The target is a bacterial protein of the nucleotidyltransferase substrate binding family, and the sequence used here may be just one domain of it. Its site is a mostly helical surface where leucines lie among charged and polar side chains.

Target sequence: MERLKKRLEVAKKALMTLQELESEPESKMRRDATIQRFEYSFEAMWKAAKQYLNDIEGLDLGSPKGVIRACFQVGLLTQAQTRLALAMTDARNLTSHTYNESLADNIFSKIKDYHTLMSECLNSLETKILSLSDSDD

The binder is a 113-residue nanobody, which starts as: QVQLVESGGGLVQPGRSLRLSCAASGYTISNKIVAWYRQAPGKQRELVASILSGGSTDYADSVKGRFTISRDNGKNTVYLQMNSLKPEDTAVYYCNVAAKDYWGQGTQVTVSS

Backbone model:
């Protein structure tokens, strides 16, 4: 539980750093920083979900897509959120394996959508954890 | 009080078009993921289309090219334009806001000769 709460805090802070770039002038430097922050925000988010599944649901998944699908099965994500999160995972994987300015521009254009989706996923985790704390009290 | 109200359903002949509306009150949906689902009698509810805050869309394979989801944030409303309707599109159509799992009451669409 304490490790899970720490992972949630790390993920929320990562999303804040991604959102902070909205106030910066558009530039190649901002685009590259946005993609870097997207990458570590995504990593922090899926690791928080993985920790939840392990600690609360007894599930040990080794991949982001496996974790996302399990989140759907346990009711953390809707079907719509799940489809979108799987597509976002494909975009994240491309940033790791290919230098491509066209890909970078495409991801940069979708950052608001990705930020919204990751925020909704984290809120679902936090809501579930709060409900467990109330029942333990 | 949050309310999602679907409208625009009806009885139409195959090949015709309908436009569904989902109007939200008590909750702003401009920065939310909104989806249309449908449920035919005796079947499980299925995802039809979704739209993100930035305008990205996703469609079930069975409706790609025929249905278009859109939003008007000024009216706090999401639409589903349904063209080239088929009898298999007959269902109750529901609007859903994913973040809070809010659902409307549904609107009936019947495609029949």
């Amino acid at each position: 539980m304490e490790r899970l709460k720490k992972r949630l805090e790390v993920a929320k802070k990562a999303l804040m750093t991604l959102q902070e770039l909205e106030s910066e002038p558009e530039s190649k430097m901002r685009r590259d920083a946005t993609i870097q922050r997207f990458e570590y925000s995504f990593e922090a988010m899926w690791k928080a979900a993985k920790q939840y599944l392990n600690d609360i649901e007894g599930l040990d998944l080794g991949s982001p897509k496996g974790v996302i699908r399990a989140c759907f099965q346990v009711g953390l994500l809707t079907q719509a959120q799940t489809r979108l999160a799987l597509a976002m995972t494909d975009a994240r994987n491309l940033t790791s394996h290919t230098y491509n300015e066209s890909l970078a521009d495409n991801i940069f254009s979708k950052i608001k959508d990705y930020h919204t989706l990751m925020s909704e996923c984290l809120n679902s985790l936090e809501t579930k954890i709060l409900s467990l704390s109330d029942s333990d009290d | 009080q949050v309310q999602l109200v679907e409208s625009g359903g009806g009885l139409v002949q195959p090949g015709r078009s309908l436009r569904l509306s989902c109007a939200a009150s008590g909750y702003t949906i401009s920065n939310k993921i909104v989806a249309w689902y449908r449920q035919a009698p005796g079947k499980q509810r299925e995802l039809v289309a979704s739209i993100l805050s930035g305008g990205s869309t996703d469609y079930a394979d069975s409706v790609k090219g025929r249905f278009t989801i859109s939003r008007d944030n000024g009216k706090n409303t999401v639409y589903l334009q349904m063209n080239s309707l088929k009898p298999e599109d007959t269902a109750v159509y529901y609007c859903n806001v994913a973040a809070k799992d809010y659902w409307g009451q549904g609107t009936q669409v019947t495609v029949s000769s």

Residues are numbered sequentially along each chain, not by an antibody scheme. Every structure and binding outcome here is a prediction, with no measured affinity behind it.

In the starting model, Ile33 of CDR1 rests against target Leu84, Leu117 and Glu120. In CDR2, Leu52 meets target Leu84 and Asp113, Ser53 hydrogen-bonds to target Thr116, Gly54 and Ser56 bond to target Asp113, and Asp58 and Tyr59 hold target Arg83. Framework Tyr37 and Leu47 face target Gln79 and Ala80, while Ala98 and Ala99 of CDR3 touch target Gln81 and Glu120, respectively. Each design is built on, and compared with, the best one so far, called the parent.

Variant Gly54Arg has far lower predicted affinity than the parent. The CDR2 glycine bonds through its backbone to target Asp113, whereas the arginine design has no reliable bound structure. A positive charge near an aspartate looks attractive, but this turn may need glycine's small size or its freedom to adopt unusual backbone angles.

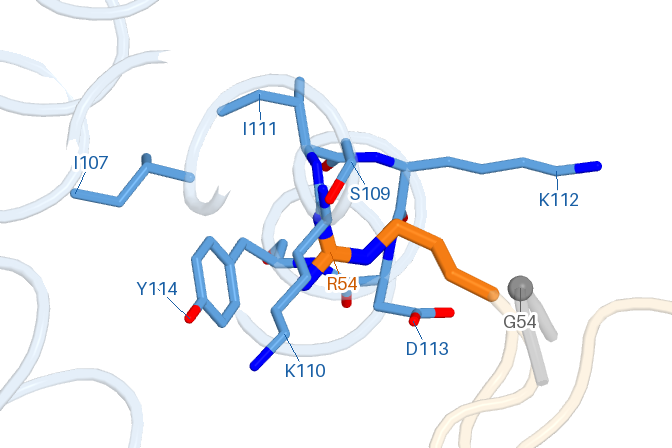
Gly54Arg is overlaid on the parent's pose near target Lys110 and Asp113, with the old residue gray, the new side chain orange and target residues blue. The close-ups each come from a single predicted structure, whose polar contacts are dashed; the text counts only contacts that most of the models share.

Gly54Ser/Ala98Leu is predicted to be a much worse binder. In the parent, Gly54 bonds to target Asp113 and Ala98 touches target Gln81; with both enlarged, the nanobody cannot be placed with confidence. Losing the glycine is again a possible cause, though the leucine could also be responsible.

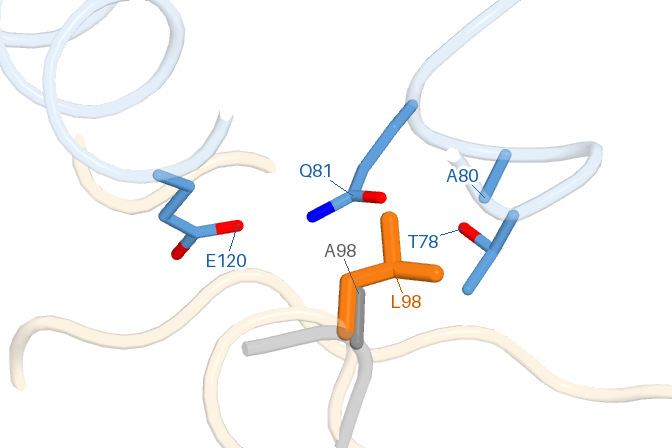
Ala98Leu is overlaid on the parent's pose beside target Thr78, Gln81 and Glu120.

As far as modelled binding goes, Ala98Pro is highly beneficial. Proline keeps alanine's contact with target Gln81 and also reaches target Thr78. Its compact ring probably fills a little more space while stiffening CDR3, which would lower the cost of ordering the loop. This design becomes the parent.

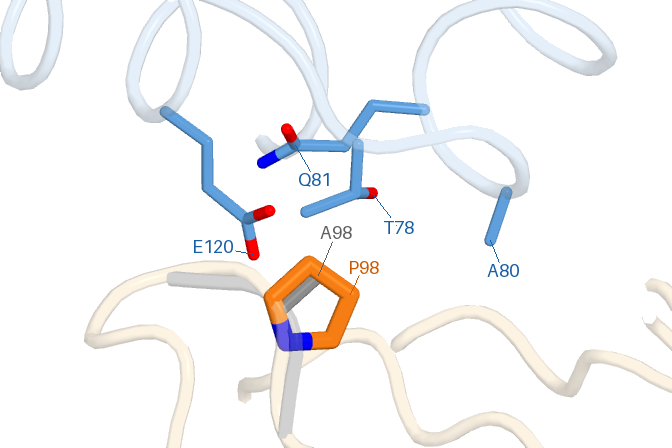
Ala98Pro is shown with target Thr78, Ala80 and Gln81.

Predicted binding under Ile33Tyr/Asp58Asn is severely impaired. The parent's Ile33 lies against target Leu84, Leu117 and Glu120, and its Asp58 forms a salt bridge with target Arg83. The new design yields no trustworthy complex. Tyrosine may crowd the leucine patch, and asparagine gives up the charge that complements arginine, but the two effects cannot be separated.

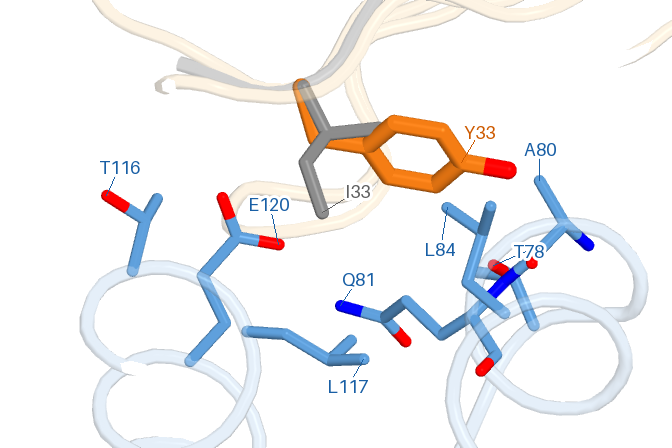
Ile33Tyr is laid onto the parent's pose near target Leu84, Leu117 and Glu120.

Leu52Asp/Asp58His is a large loss for computed binding. Before the change, Leu52 sits against target Leu84 and Asp113 while Asp58 pairs with target Arg83; afterward, the binding mode is uncertain. Either CDR2 change is a plausible cause, since one puts an acid beside a hydrophobic residue and another acid, and the other removes the salt bridge's negative partner.

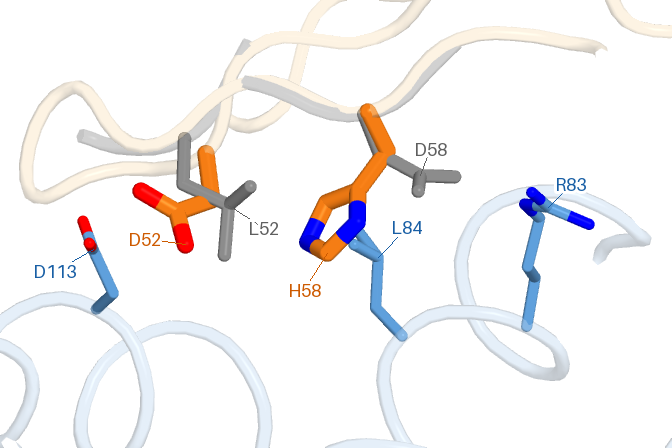
Leu52Asp/Asp58His is laid onto the parent's pose with target Arg83, Leu84 and Asp113.

Variant Thr28Ser/Ser56Thr has higher predicted affinity than the parent. Position 28 in CDR1 makes no consistent target contact with either residue. In CDR2, Thr56 keeps serine's hydrogen bond to target Asp113 and adds packing and a backbone bond there, and the neighboring Gly55 backbone joins in. Meanwhile, binder Tyr37 loses its bond to target Ala80, and Ser53 its packing against target Thr116. The contacts suggest that threonine settles the loop around the aspartate, although it is not tested alone. Both changes are carried forward.

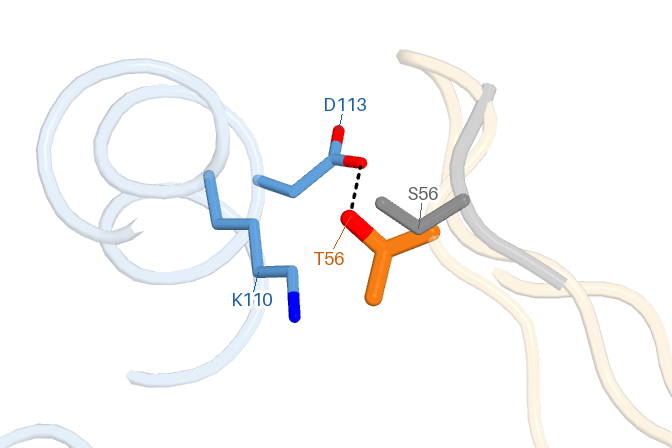
Ser56Thr is shown beside target Lys110 and Asp113.

Ile33Leu/Thr57Ser is expected to be a better binder. In this parent, Ile33 touches target Leu84 and Glu120. Leu33 spreads across target Ala80, Gln81 and Leu84, with its backbone bonded to Glu120. Leucine branches farther from the backbone than isoleucine, which may suit this surface. In CDR2, Ser57 grazes target Leu84 where threonine has no lasting contact, and Asp58 gains packing on that same leucine, so either change may contribute. Both pass into the new parent.

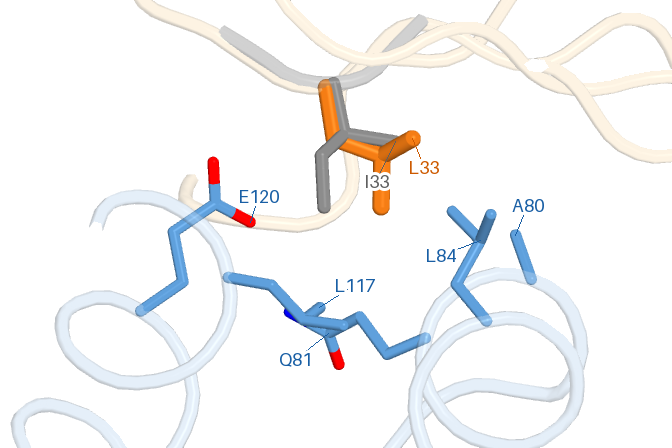
Ile33Leu is shown among target Ala80, Gln81, Leu84 and Glu120.

For predicted binding, Leu33Ile/Ser50Leu is strongly detrimental. The parent's Leu33 covers target Ala80, Gln81 and Leu84, and Ser50 of CDR2 just brushes Ala80 and Leu84. No dependable pose emerges for the variant. Since isoleucine at 33 is compatible with earlier complexes, suspicion falls mainly on the added bulk at 50.

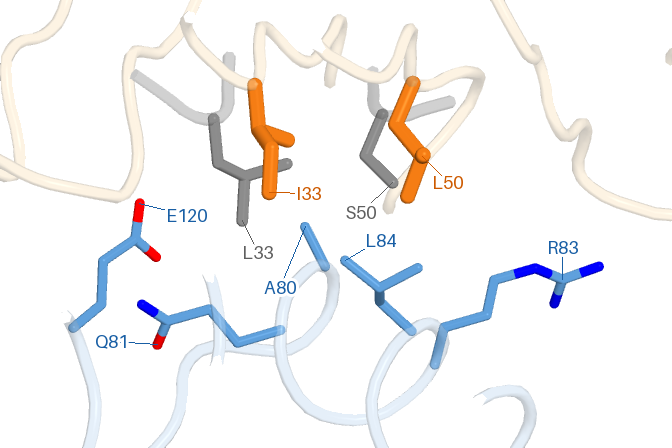
Leu33Ile/Ser50Leu is shown with target Ala80, Gln81, Arg83 and Leu84.

Modelled binding under Ser50Met is greatly impaired. Serine's light contact with target Ala80 and Leu84 gives way to a complex too uncertain to read, and this time position 50 changes alone. Even a flexible hydrophobic side chain seems not to fit, a reminder that a faint contact need not mean there is room to fill.

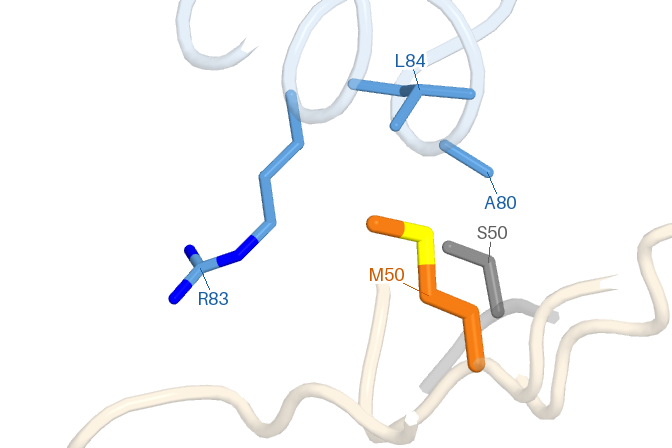
Ser50Met is shown near target Ala80, Arg83 and Leu84.

Leu33Phe/Ser57Asn is a major loss for predicted binding. Leu33 fits against target Ala80, Gln81 and Leu84, with Ser57 at the edge of that leucine, but their replacements leave no convincing arrangement on the target. Phenylalanine remains hydrophobic, so any harm it does probably comes from its broad, rigid ring. The asparagine may share the blame.

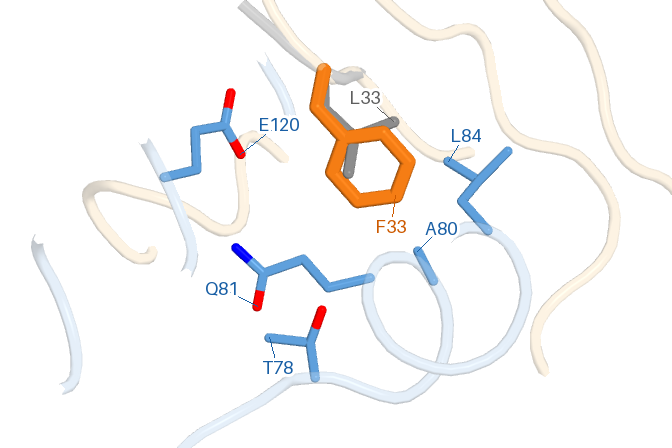
Leu33Phe is superimposed on the parent's pose by target Ala80, Gln81 and Leu84.

Variant Leu33Gln/Ser50Arg has much lower computed affinity than the parent. Both original residues face target Ala80 and Leu84, and the variant has no well-defined position on the site. Glutamine brings a polar amide to a nonpolar patch, while arginine brings length and positive charge near target Arg83. Either could disrupt the fit.

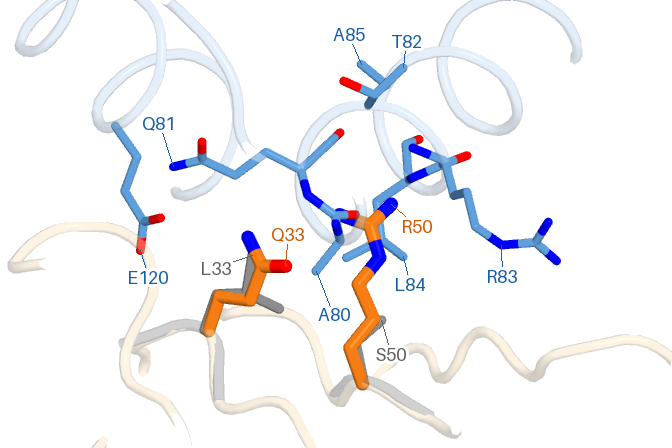
Leu33Gln/Ser50Arg is superimposed on the parent's pose near target Ala80, Arg83 and Leu84.

Thr56Ser/Ala99Ser is predicted to be a far worse binder. Yet Ser56 retains threonine's hydrogen bonds and packing with target Asp113, and Ser99 in CDR3 touches target Glu120 as alanine does. The only loss is elsewhere, between framework Leu47 and target Arg83. These contacts do not readily explain so large a drop.

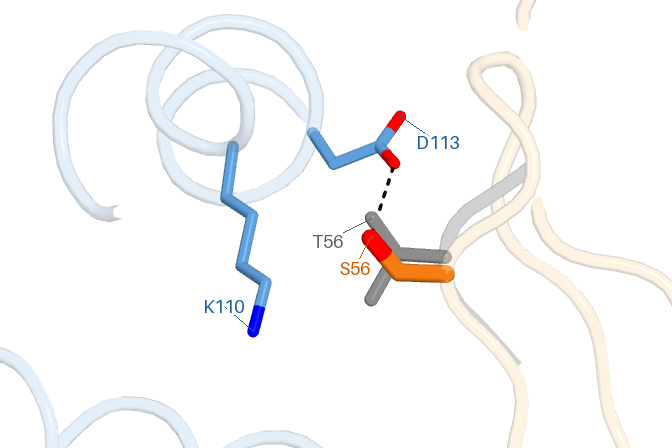
Thr56Ser is shown with target Lys110 and Asp113.

As far as predicted binding goes, Ser57Tyr/Pro98Tyr is detrimental. Tyr57 only skims target Leu84, as serine does. Tyr98 trades proline's packing against target Thr78 and Gln81 for glancing contact with Thr78 and Asn123, and binder Ala99 comes away from target Glu120. New hydrogen bonds from framework Tyr37 and Leu47 to target Ala80 and Gln79 do not compensate. A displaced CDR3 is a reasonable, though unproven, explanation.

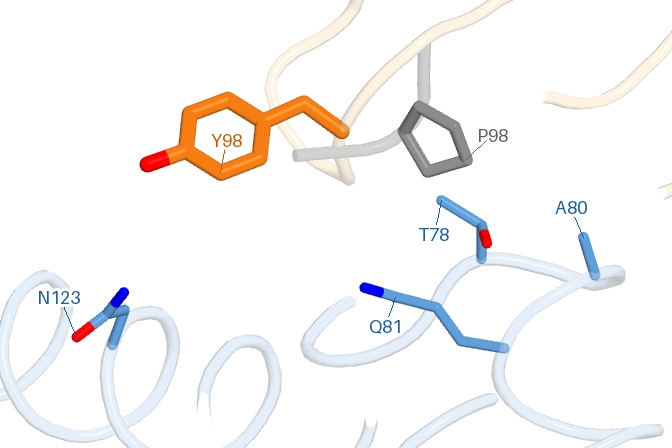
Pro98Tyr is shown with target Thr78, Gln81 and Asn123.

Computed binding under Asn31Gly/Asp58Tyr is badly impaired. Asn31 of CDR1 makes only marginal contact with target Thr116 and Glu120, whereas Asp58 lies against target Arg83 and Leu84 and supplies the salt bridge. The variant cannot be positioned reliably. Losing the acid again looks costly, although glycine might also loosen CDR1.

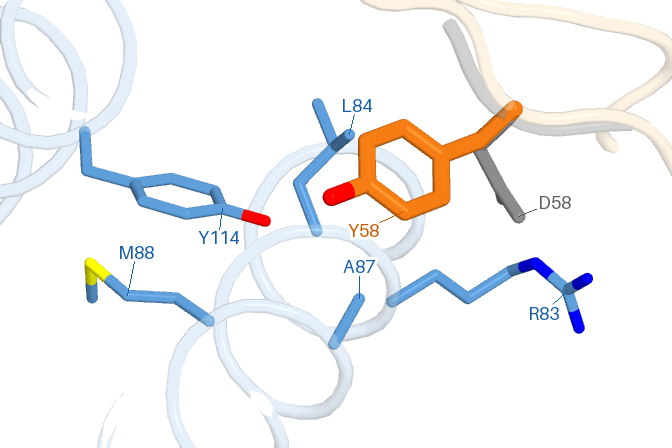
Asp58Tyr is overlaid on the parent's pose near target Arg83, Leu84 and Ala87.

Tyr59Leu is essentially binding-neutral in the prediction. This CDR2 position hydrogen-bonds to target Arg83 through its backbone, and leucine preserves that bond. A main-chain contact can survive a side-chain swap, which likely accounts for the tolerance. With no clear gain, the parent keeps Tyr59.

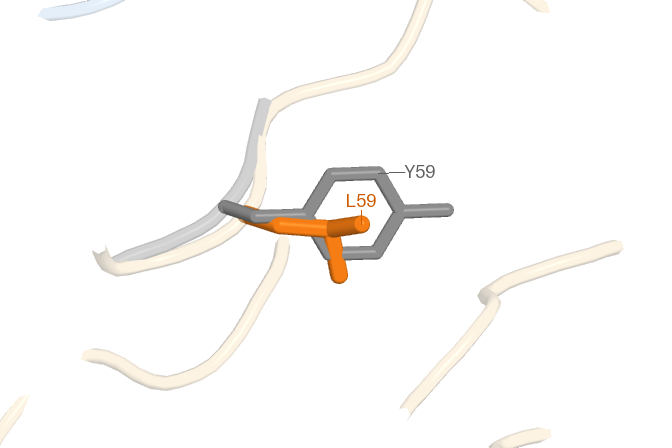
Tyr59Leu is shown with no target residue close enough to be drawn.

Variant Leu33Lys/Ser50Tyr has far lower predicted affinity than the parent. The leucine and serine that face target Ala80 and Leu84 become a charged chain and a large ring, and no credible complex results. Burying lysine's charge and making room for tyrosine could both be expensive on this patch.

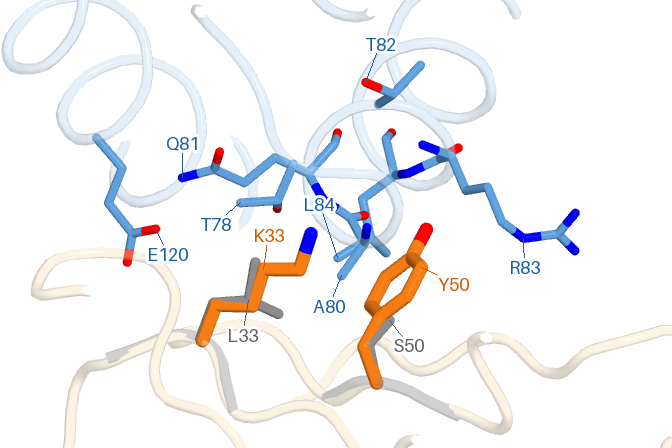
Leu33Lys/Ser50Tyr is laid onto the parent's pose beside target Ala80, Gln81 and Leu84.

Pro98His is expected to be a worse binder. Histidine gives up proline's packing against target Thr78 and Gln81 and merely grazes target Glu120, while binder Ala99 loses its contact with that glutamate. The same knock-on loss accompanies Tyr98, supporting the idea that proline holds its neighbor in place as well as making contacts of its own.

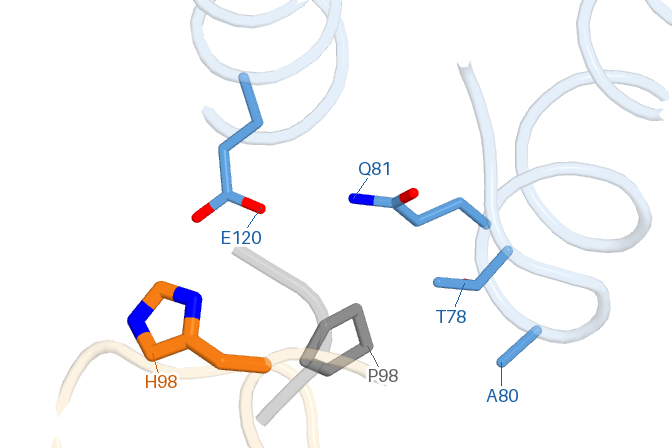
Pro98His is shown with target Thr78, Gln81 and Glu120.

For modelled binding, Thr56Ala is highly detrimental. Alanine keeps the backbone bond and packing with target Asp113 but has no hydroxyl for the side-chain bond. Binder Gly55 also loses its bond to that aspartate, and a new one from Ser53 to target Thr116 does not make up the difference. Threonine's side chain appears both to grip the aspartate and to organize the loop around it.

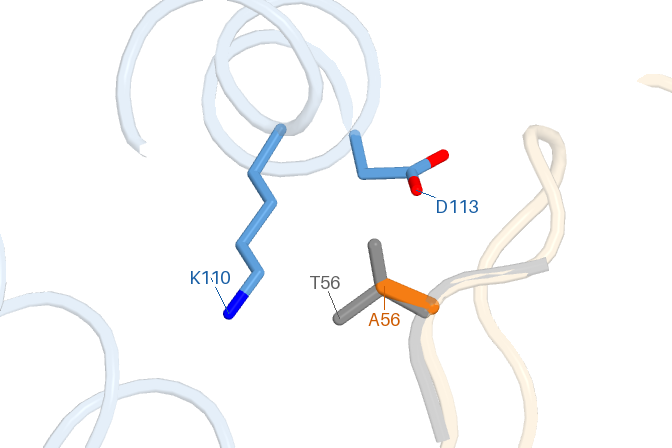
Thr56Ala is shown beside target Lys110 and Asp113.

The best design overall is Thr28Ser/Ile33Leu/Ser56Thr/Thr57Ser/Ala98Pro. It is predicted to bind far better than the starting nanobody, and its interface is modelled with confidence.

Final sequence: QVQLVESGGGLVQPGRSLRLSCAASGYSISNKLVAWYRQAPGKQRELVASILSGGTSDYADSVKGRFTISRDNGKNTVYLQMNSLKPEDTAVYYCNVPAKDYWGQGTQVTVSS

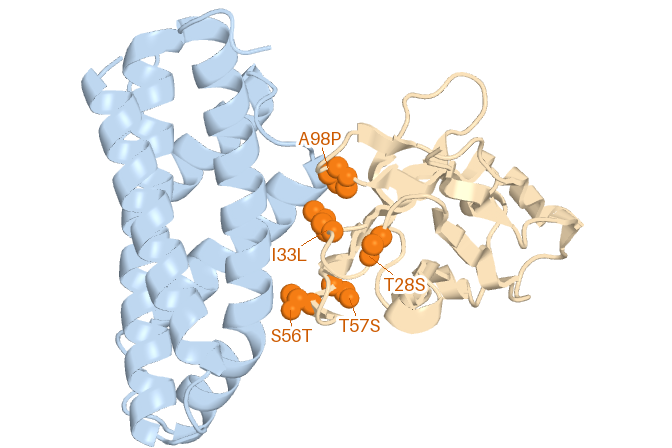
The whole final complex shows the target in pale blue and the binder in pale orange, with side chains that differ from the start as orange spheres.

The predictions favor a binder that surrounds target Asp113 with hydrogen bonds, using the backbones of Gly54, Gly55 and Thr56 together with the threonine hydroxyl. They favor medium-sized aliphatic side chains, Leu33 and Leu52, around target Leu84, with framework Leu47 against target Gln79, Ala80 and Arg83. An acid at binder position 58 complements that arginine, and every design lacking it fares much worse, though each also carries a second change. In CDR3, the preferred arrangement is a compact Pro98 against target Thr78 and Gln81, followed by Ala99 against target Glu120. Binder position 59 works through its backbone and accepts leucine as well as tyrosine.

The clearest things to avoid, because each is tested alone, are arginine at binder position 54, methionine at 50, alanine at 56 and histidine at 98. Paired changes add less certain warnings against other large residues at 50, aromatic, polar or charged residues at 33, and an acid at 52. On this surface, the predictions favor small adjustments of shape that preserve the polar anchors over large new side chains.